Side-chain replacements in a minibinder against a DUF3343 domain-containing protein

The target was a DUF3343 domain-containing protein with the sequence: MNEYVIVFSSSFYTAAYARDRLLQAGINTNLMKTPAQLFGSCGYGITLITNEEGLERIKATLRQNQINWRAIFRLENERGILRYQAV

The starting binder was: MSVEAEVMAAVSGVVEPGERPEAAGFINALKRFIRRAGVGKTAEEALREFYRELSDPGSRTYKEVPELDRVLFRMVVEELISEVRARQ

Modelled complex:
Amino acid sequence: MNEYVIVFSSSFYTAAYARDRLLQAGINTNLMKTPAQLFGSCGYGITLITNEEGLERIKATLRQNQINWRAIFRLENERGILRYQAV
Amino acid sequence: MSVEAEVMAAVSGVVEPGERPEAAGFINALKRFIRRAGVGKTAEEALREFYRELSDPGSRTYKEVPELDRVLFRMVVEELISEVRARQ
């Protein structure tokens, strides 16, 4: 189980649309702003805790709804330091 | 600045035109609402009333907006209210 952040665009609408489509597929996520300091560029995204199989289901659902994402980050704890690593 | 202009300025910070077809539908529904019912209101008041209409089966806005979009439109309106307050 890992925390993932899926980053979309500068538009809140796309992230909200993604959350809504995922919810209809039974997948709960939380909306968030994605500050450039942590994610490389400012934008909006969704976050959740899941495993790799769950992440692949999210990707499939997003593709089925013609939703493109910019990046996916995993929260990692490296020797007590938390950071988001692009995956 | 008119209520419509003020609301649309907030929209430009939250919704990219042409990003998705549903975004155009949202903008059009919001514009129709403001022109019908926004006179004499602040931008925040107009947005809160639009939010209420998205939740009221008897309202014109509710009847105009497909059921699948109403949840999304309410979420977007919440972000717009936040944006209008930030511009105050």
């Amino acid at each position: 189980m890992n925390e993932y952040v899926i980053v979309f665009s500068s538009s809140f609408y796309t992230a909200a649309y993604a959350r809504d489509r995922l919810l209809q597929a039974g997948i709960n996520t939380n909306l968030m702003k994605t500050p450039a300091q942590l994610f490389g560029s400012c934008g909006y995204g969704i976050t959740l805790i899941t495993n790799e199989e769950g992440l692949e289901r999210i990707k499939a659902t997003l593709r089925q709804n013609q939703i493109n994402w910019r990046a996916i980050f995993r929260l990692e704890n490296e020797r007590g330091i938390l950071r988001y690593q692009a995956v | 600045m008119s209520v419509e202009a003020e609301v649309m300025a907030a929209v430009s910070g939250v919704v990219e035109p042409g990003e998705r077809p549903e975004a155009a539908g949202f903008i059009n529904a919001l514009k129709r609402f403001i022109r019908r019912a926004g006179v004499g209101k602040t931008a925040e008041e107009a947005l809160r009333e639009f939010y209420r209409e998205l939740s009221d089966p008897g309202s014109r806005t509710y009847k105009e907006v497909p059921e699948l979009d109403r949840v999304l439109f309410r979420m977007v309106v919440e972000e717009l209210i936040s944006e209008v307050r930030a511009r105050q």

All structures and binding changes described here were predicted by computation, not observed experimentally.

The first variant carried V76L in binder helix 5, where valine rested against the target's F12 and Y13. The modeled complex suggested that V76L loosened binding. The variant could not be placed reliably, leaving the cause unclear, and the starting design remained the current lead.

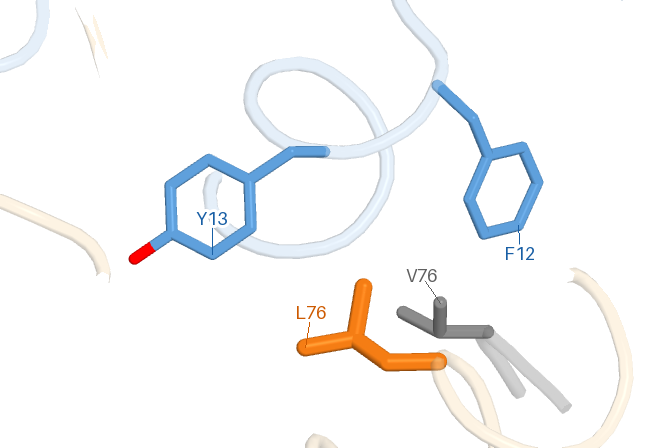
V76L beside target F12 and Y13, with the old side chain gray, the new one orange and target residues blue. Dashes in these pictures mark polar contacts in a single prediction; the discussion ignores those that don't recur across predictions.

E16L replaced a loop glutamate that grazed target S10 and S11, while E79A shortened a helix 5 residue that contacted target F12 and hydrogen-bonded to Y44. The model put affinity lower than before. No dependable pose emerged; losing polar groups beside target hydroxyls may have hurt, but neither replacement was tested alone.

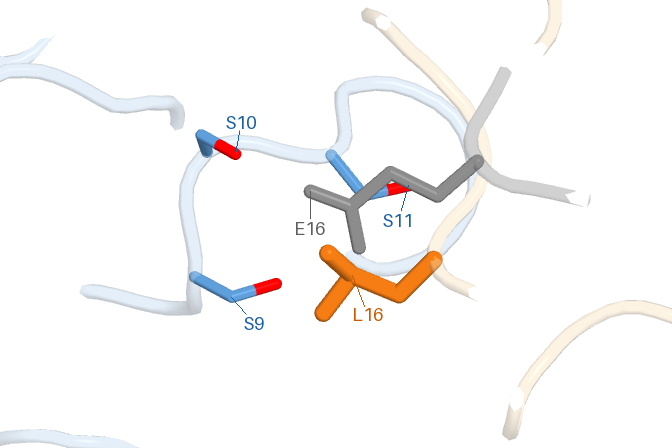
E16L with target S9, S10 and S11.

V15A trimmed a loop valine lying against target Y13. It came with E19I in helix 2, where glutamate hydrogen-bonded to target S9, S11 and T14. Predicted recognition was far poorer than in the current lead, and the binding geometry was uncertain. Isoleucine cannot accept those hydrogen bonds, though the smaller side chain at 15 may also have mattered.

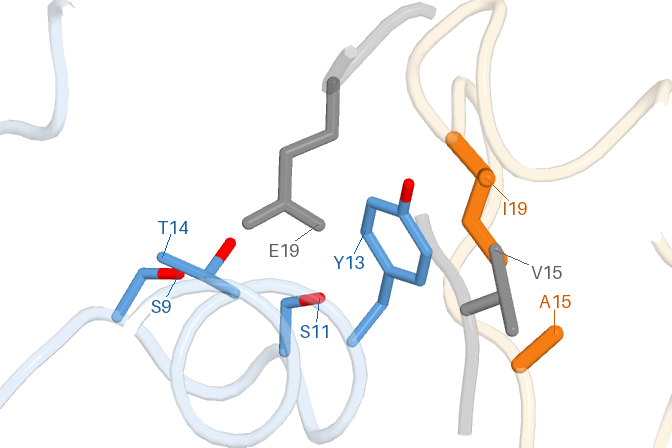
V15A and E19I with target S9, S11, Y13 and T14.

E22Q altered a helix 2 glutamate that touched target Y13 and made a backbone hydrogen bond with it. V76L accompanied it, again beside target F12 and Y13. Together they conferred improved predicted binding, and both were carried forward. Q22 kept the hydrogen bond and L76 met both rings. Binder E16, E19 and L68 gained contacts, while R20 and L72 lost some. Since V76L alone had fared worse, removing the charge at 22 apparently mattered, although the contacts did not show why.

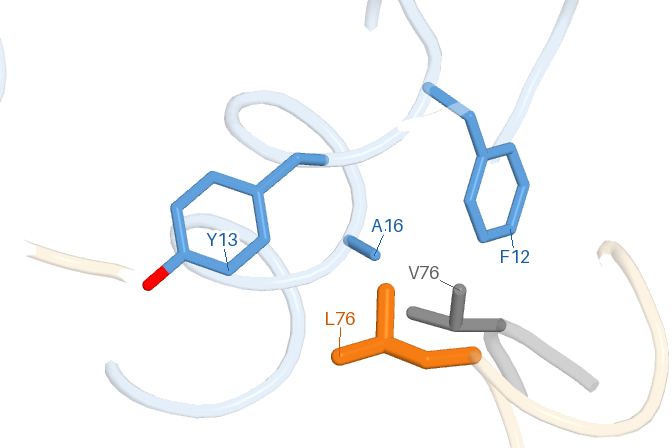
V76L with target F12, Y13 and A16.

E19K reversed the charge of the glutamate bonded to target S9, S11 and T14, and D69E lengthened a helix 5 aspartate that formed a salt bridge with target R21. The pair left a much weaker predicted binder with no well-defined pose. Lysine cannot stand in for a carboxylate as a hydrogen-bond acceptor, and the longer acid at 69 may have fitted poorly too.

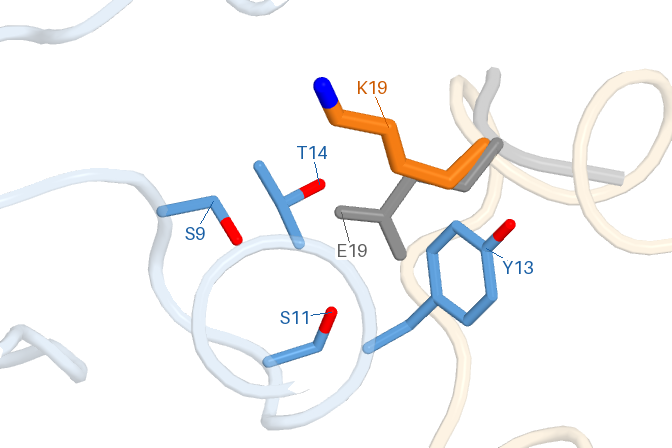
E19K, overlaid on the earlier design's pose, with target S9, S11, Y13 and T14.

E19L changed the same glutamate, while L72F enlarged a helix 5 leucine nestled against A16, Y17 and D20 of the target helix. Modeling suggested that binding loosened sharply, and it gave no trustworthy arrangement. Loss of the glutamate's hydrogen bonds was again a plausible cause, possibly compounded by crowding at 72.

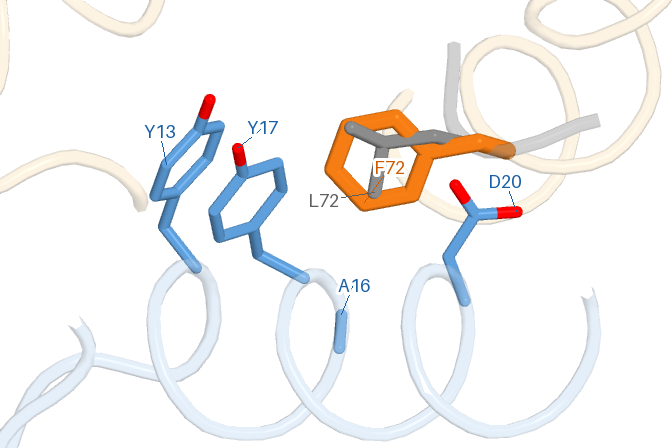
L72F with target Y13, A16, Y17 and D20.

L76Q put an amide in place of the leucine lying against target F12 and Y13. The model left affinity far lower than before and could not settle on a pose. This lone replacement suggested that the two aromatic rings needed a nonpolar partner, since burying an unpaired amide is costly.

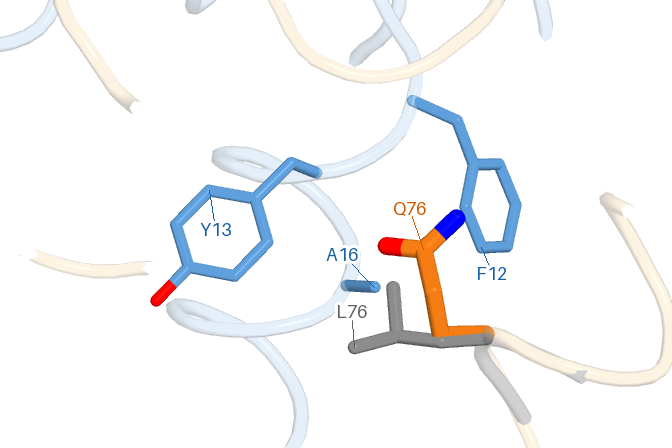
L76Q, overlaid on the earlier design's pose, with target F12, Y13 and A16.

V14F altered a helix 1 valine that touched target F12 and made backbone hydrogen bonds with S11, F12 and Y13. V15S changed its neighbor against target Y13. Computed recognition was much poorer than in the current lead, with no reliable placement. A bulky ring might have disturbed the backbone pairing, or serine might have offered too little nonpolar surface.

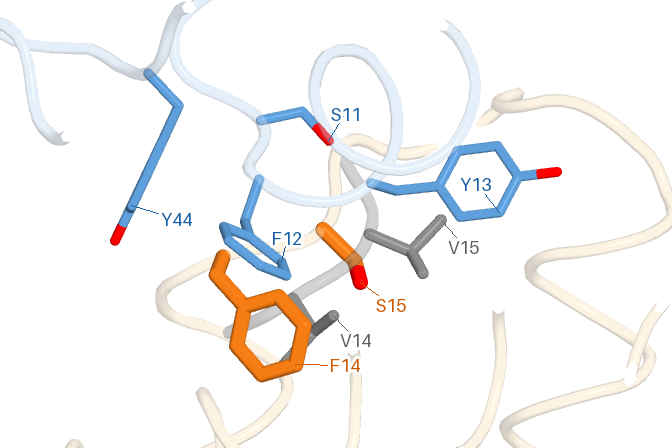
V14F and V15S with target S11, F12, Y13 and Y44.

A23I enlarged a helix 2 alanine next to target Y13, and L68Y replaced a helix 5 leucine that touched target Q24 and made a backbone hydrogen bond with it. These conferred greatly diminished predicted binding. The pose was unresolved; isoleucine may have crowded the target tyrosine, but its effect could not be separated from that of L68Y.

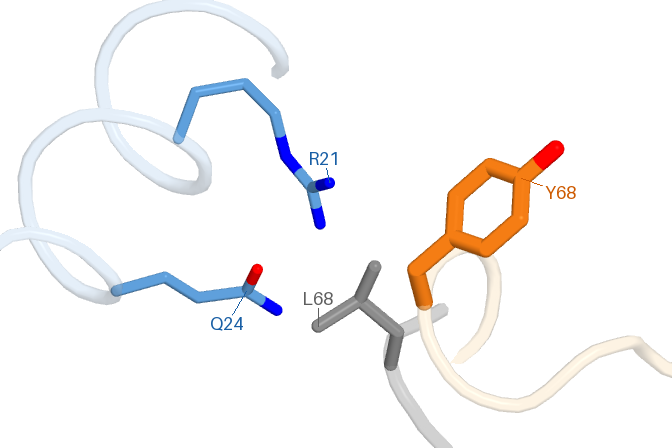
L68Y with target R21 and Q24.

E79Y changed a glutamate that, in the current lead, contacted only target F12. It left a weaker predicted binder. The tyrosine lay against target F12 and Y44 and hydrogen-bonded to Y44, while binder L68 lost its packing with target Q24. The added contacts brought no net benefit, and the structure offered no clear explanation.

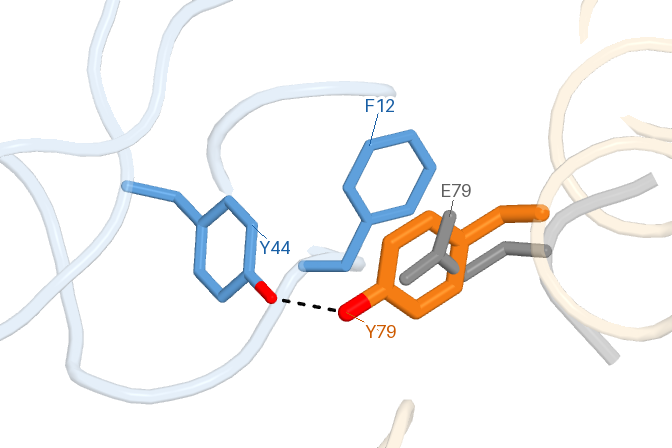
E79Y with target F12 and Y44.

V14I extended the valine beside target F12, and E19W replaced the glutamate that bridged target S9, S11 and T14. The model suggested much looser binding and found no convincing pose. As in the other variants at 19, the carboxylate was gone, here in exchange for considerable bulk, although V14I may have shared the cost.

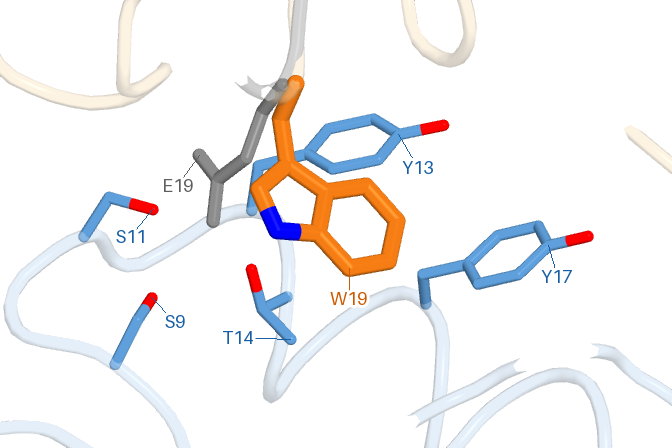
E19W with target S9, S11, Y13, T14 and Y17.

E83R changed a glutamate late in helix 5 that had no persistent contact with the target. Predicted affinity was higher than before, and this variant became the current lead. The arginine hydrogen-bonded to Y44 on a target strand, probably because its long side chain could bring a donor to the hydroxyl. The gain came despite lost hydrogen bonds from binder V14, E16 and E19 to the target's S9 to S11 stretch.

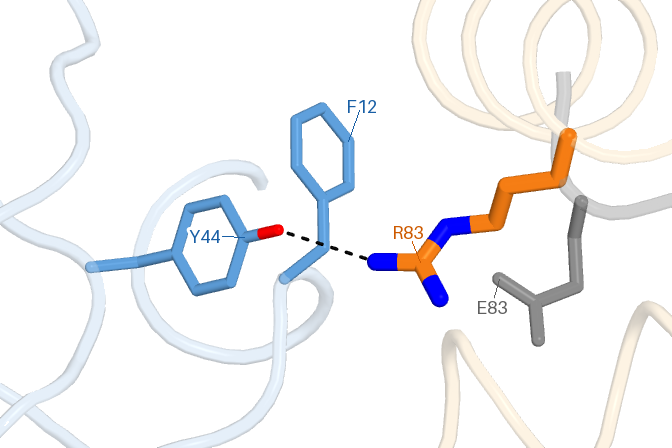
E83R with target F12 and Y44.

E16Y replaced a glutamate that now hydrogen-bonded to target S10 and touched S11, while E79Q neutralized the one beside target F12. Modeled recognition was far poorer than in the current lead, and the pose was indeterminate. Both variants changing these two positions had fared worse, suggesting that at least one glutamate was useful.

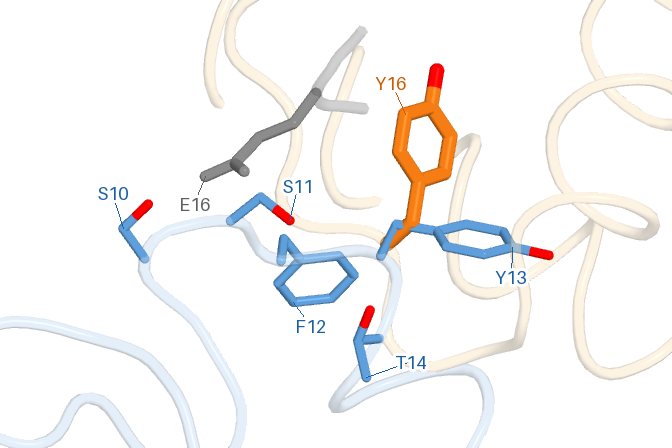
E16Y, overlaid on the earlier design's pose, with target S10, S11, F12, Y13 and T14.

L68R replaced the leucine that made a backbone hydrogen bond with target Q24. Judged against the current lead, it conferred improved predicted binding and was retained. The arginine kept that bond and lay along target R21 despite their like charges, while binder V14 and E19 regained hydrogen bonds to target S11 and S9. Arginines can stack, and nearby binder D69 may have eased the repulsion.

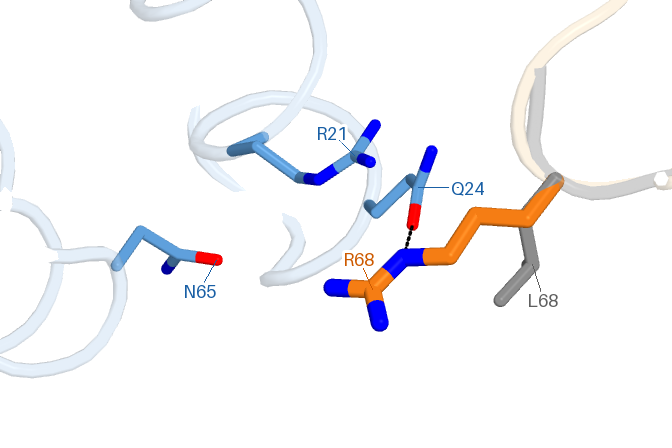
L68R with target R21, Q24 and N65.

L76S shortened the leucine contacting target F12 and Y13. It left a far weaker predicted binder. Serine reached Y13 but not F12, and the surroundings shifted: binder E19 and Q22 lost contact with Y13, F26 gained it, and Q22 met target T14 and Y17 instead. As with L76Q, losing nonpolar bulk probably deprived the rings of support.

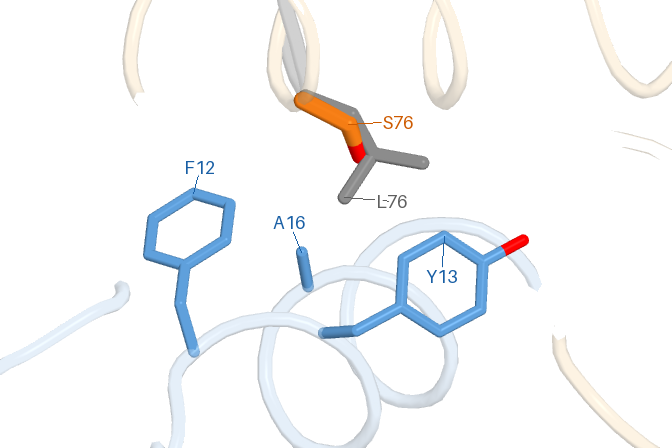
L76S with target F12, Y13 and A16.

V71R replaced a helix 5 valine that only brushed target D20, and S82D changed a serine in the same helix with no lasting target contact. The modeled complex suggested essentially unchanged binding, so the current lead stood. R71 formed a salt bridge with target D20, hydrogen-bonded to its backbone and touched L23. D82 stayed unengaged, and binder M75 lost contact with target F12.

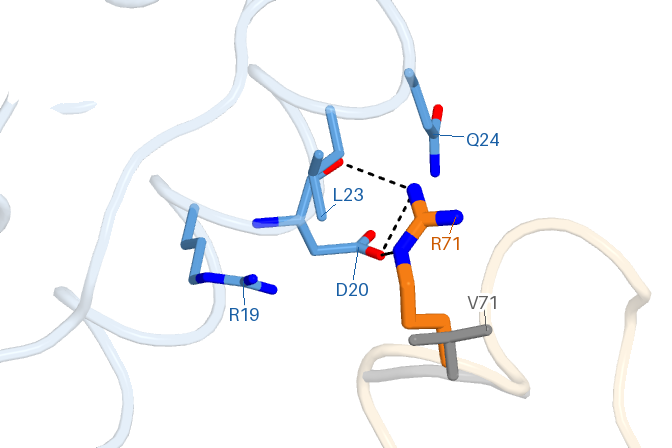
V71R with target R19, D20, L23 and Q24.

V71R was also tried alone, again replacing the valine at the edge of target D20. Predicted affinity stayed about where it was, and the replacement was not kept. The same new contacts formed, with the arginine also close to the positive target R19, and binder M75 again lost target F12. Repulsion and lost packing may have offset the salt bridge.

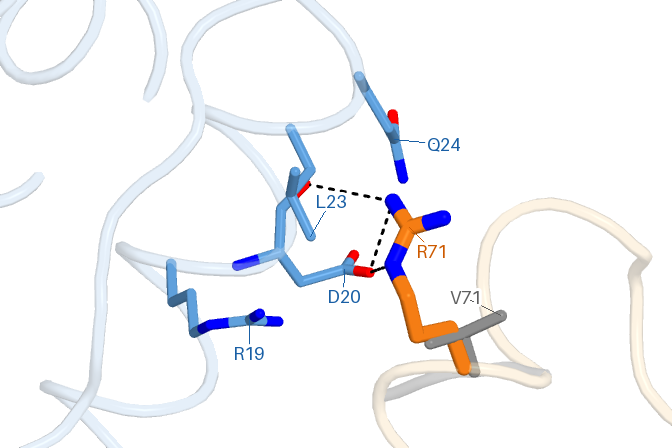
V71R with target R19, D20, L23 and Q24.

The best design combined E22Q, L68R, V76L and E83R. It had a confidently modeled interface and was predicted to bind far better than the starting design. Its sequence was: MSVEAEVMAAVSGVVEPGERPQAAGFINALKRFIRRAGVGKTAEEALREFYRELSDPGSRTYKEVPERDRVLFRMLVEELISRVRARQ

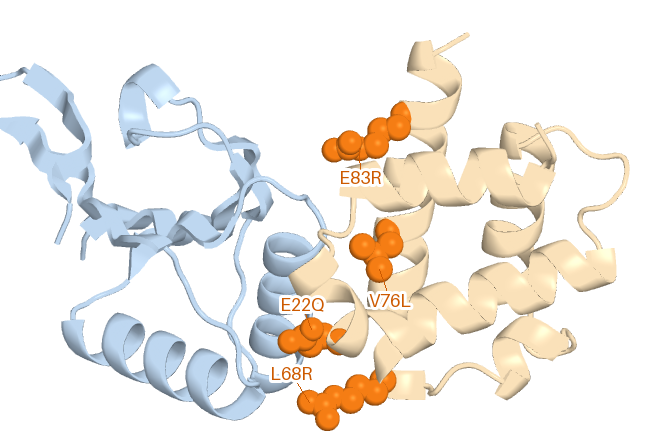
The final complex, with the target pale blue, the binder pale orange and side chains differing from the start as orange spheres.

The predictions favored a close, largely nonpolar fit around target F12 and Y13, supplied by binder V14, V15, A23, M75 and L76, with L72 against the adjoining target helix and V14 pairing with the target backbone. Leucine at 76 was favored together with glutamine at 22, and polar replacements of it were strongly disfavored. Variants enlarging 14, 23 or 72 also fared badly, though always with a second replacement.

Around this core, the predictions favored an acceptor at binder position 19 for the target's S9, S11 and T14. Every variant lacking that glutamate was far worse, although none changed it alone. Binder E16, D69 and E79 also appeared worth keeping, beside target S10, R21 and F12 respectively. At the edges, the model favored arginine at 83 to reach target Y44 and at 68 alongside target R21 and Q24. Extra contacts alone were a poor guide: tyrosine at 79 lowered predicted affinity, and a salt bridge from 71 left it essentially unchanged.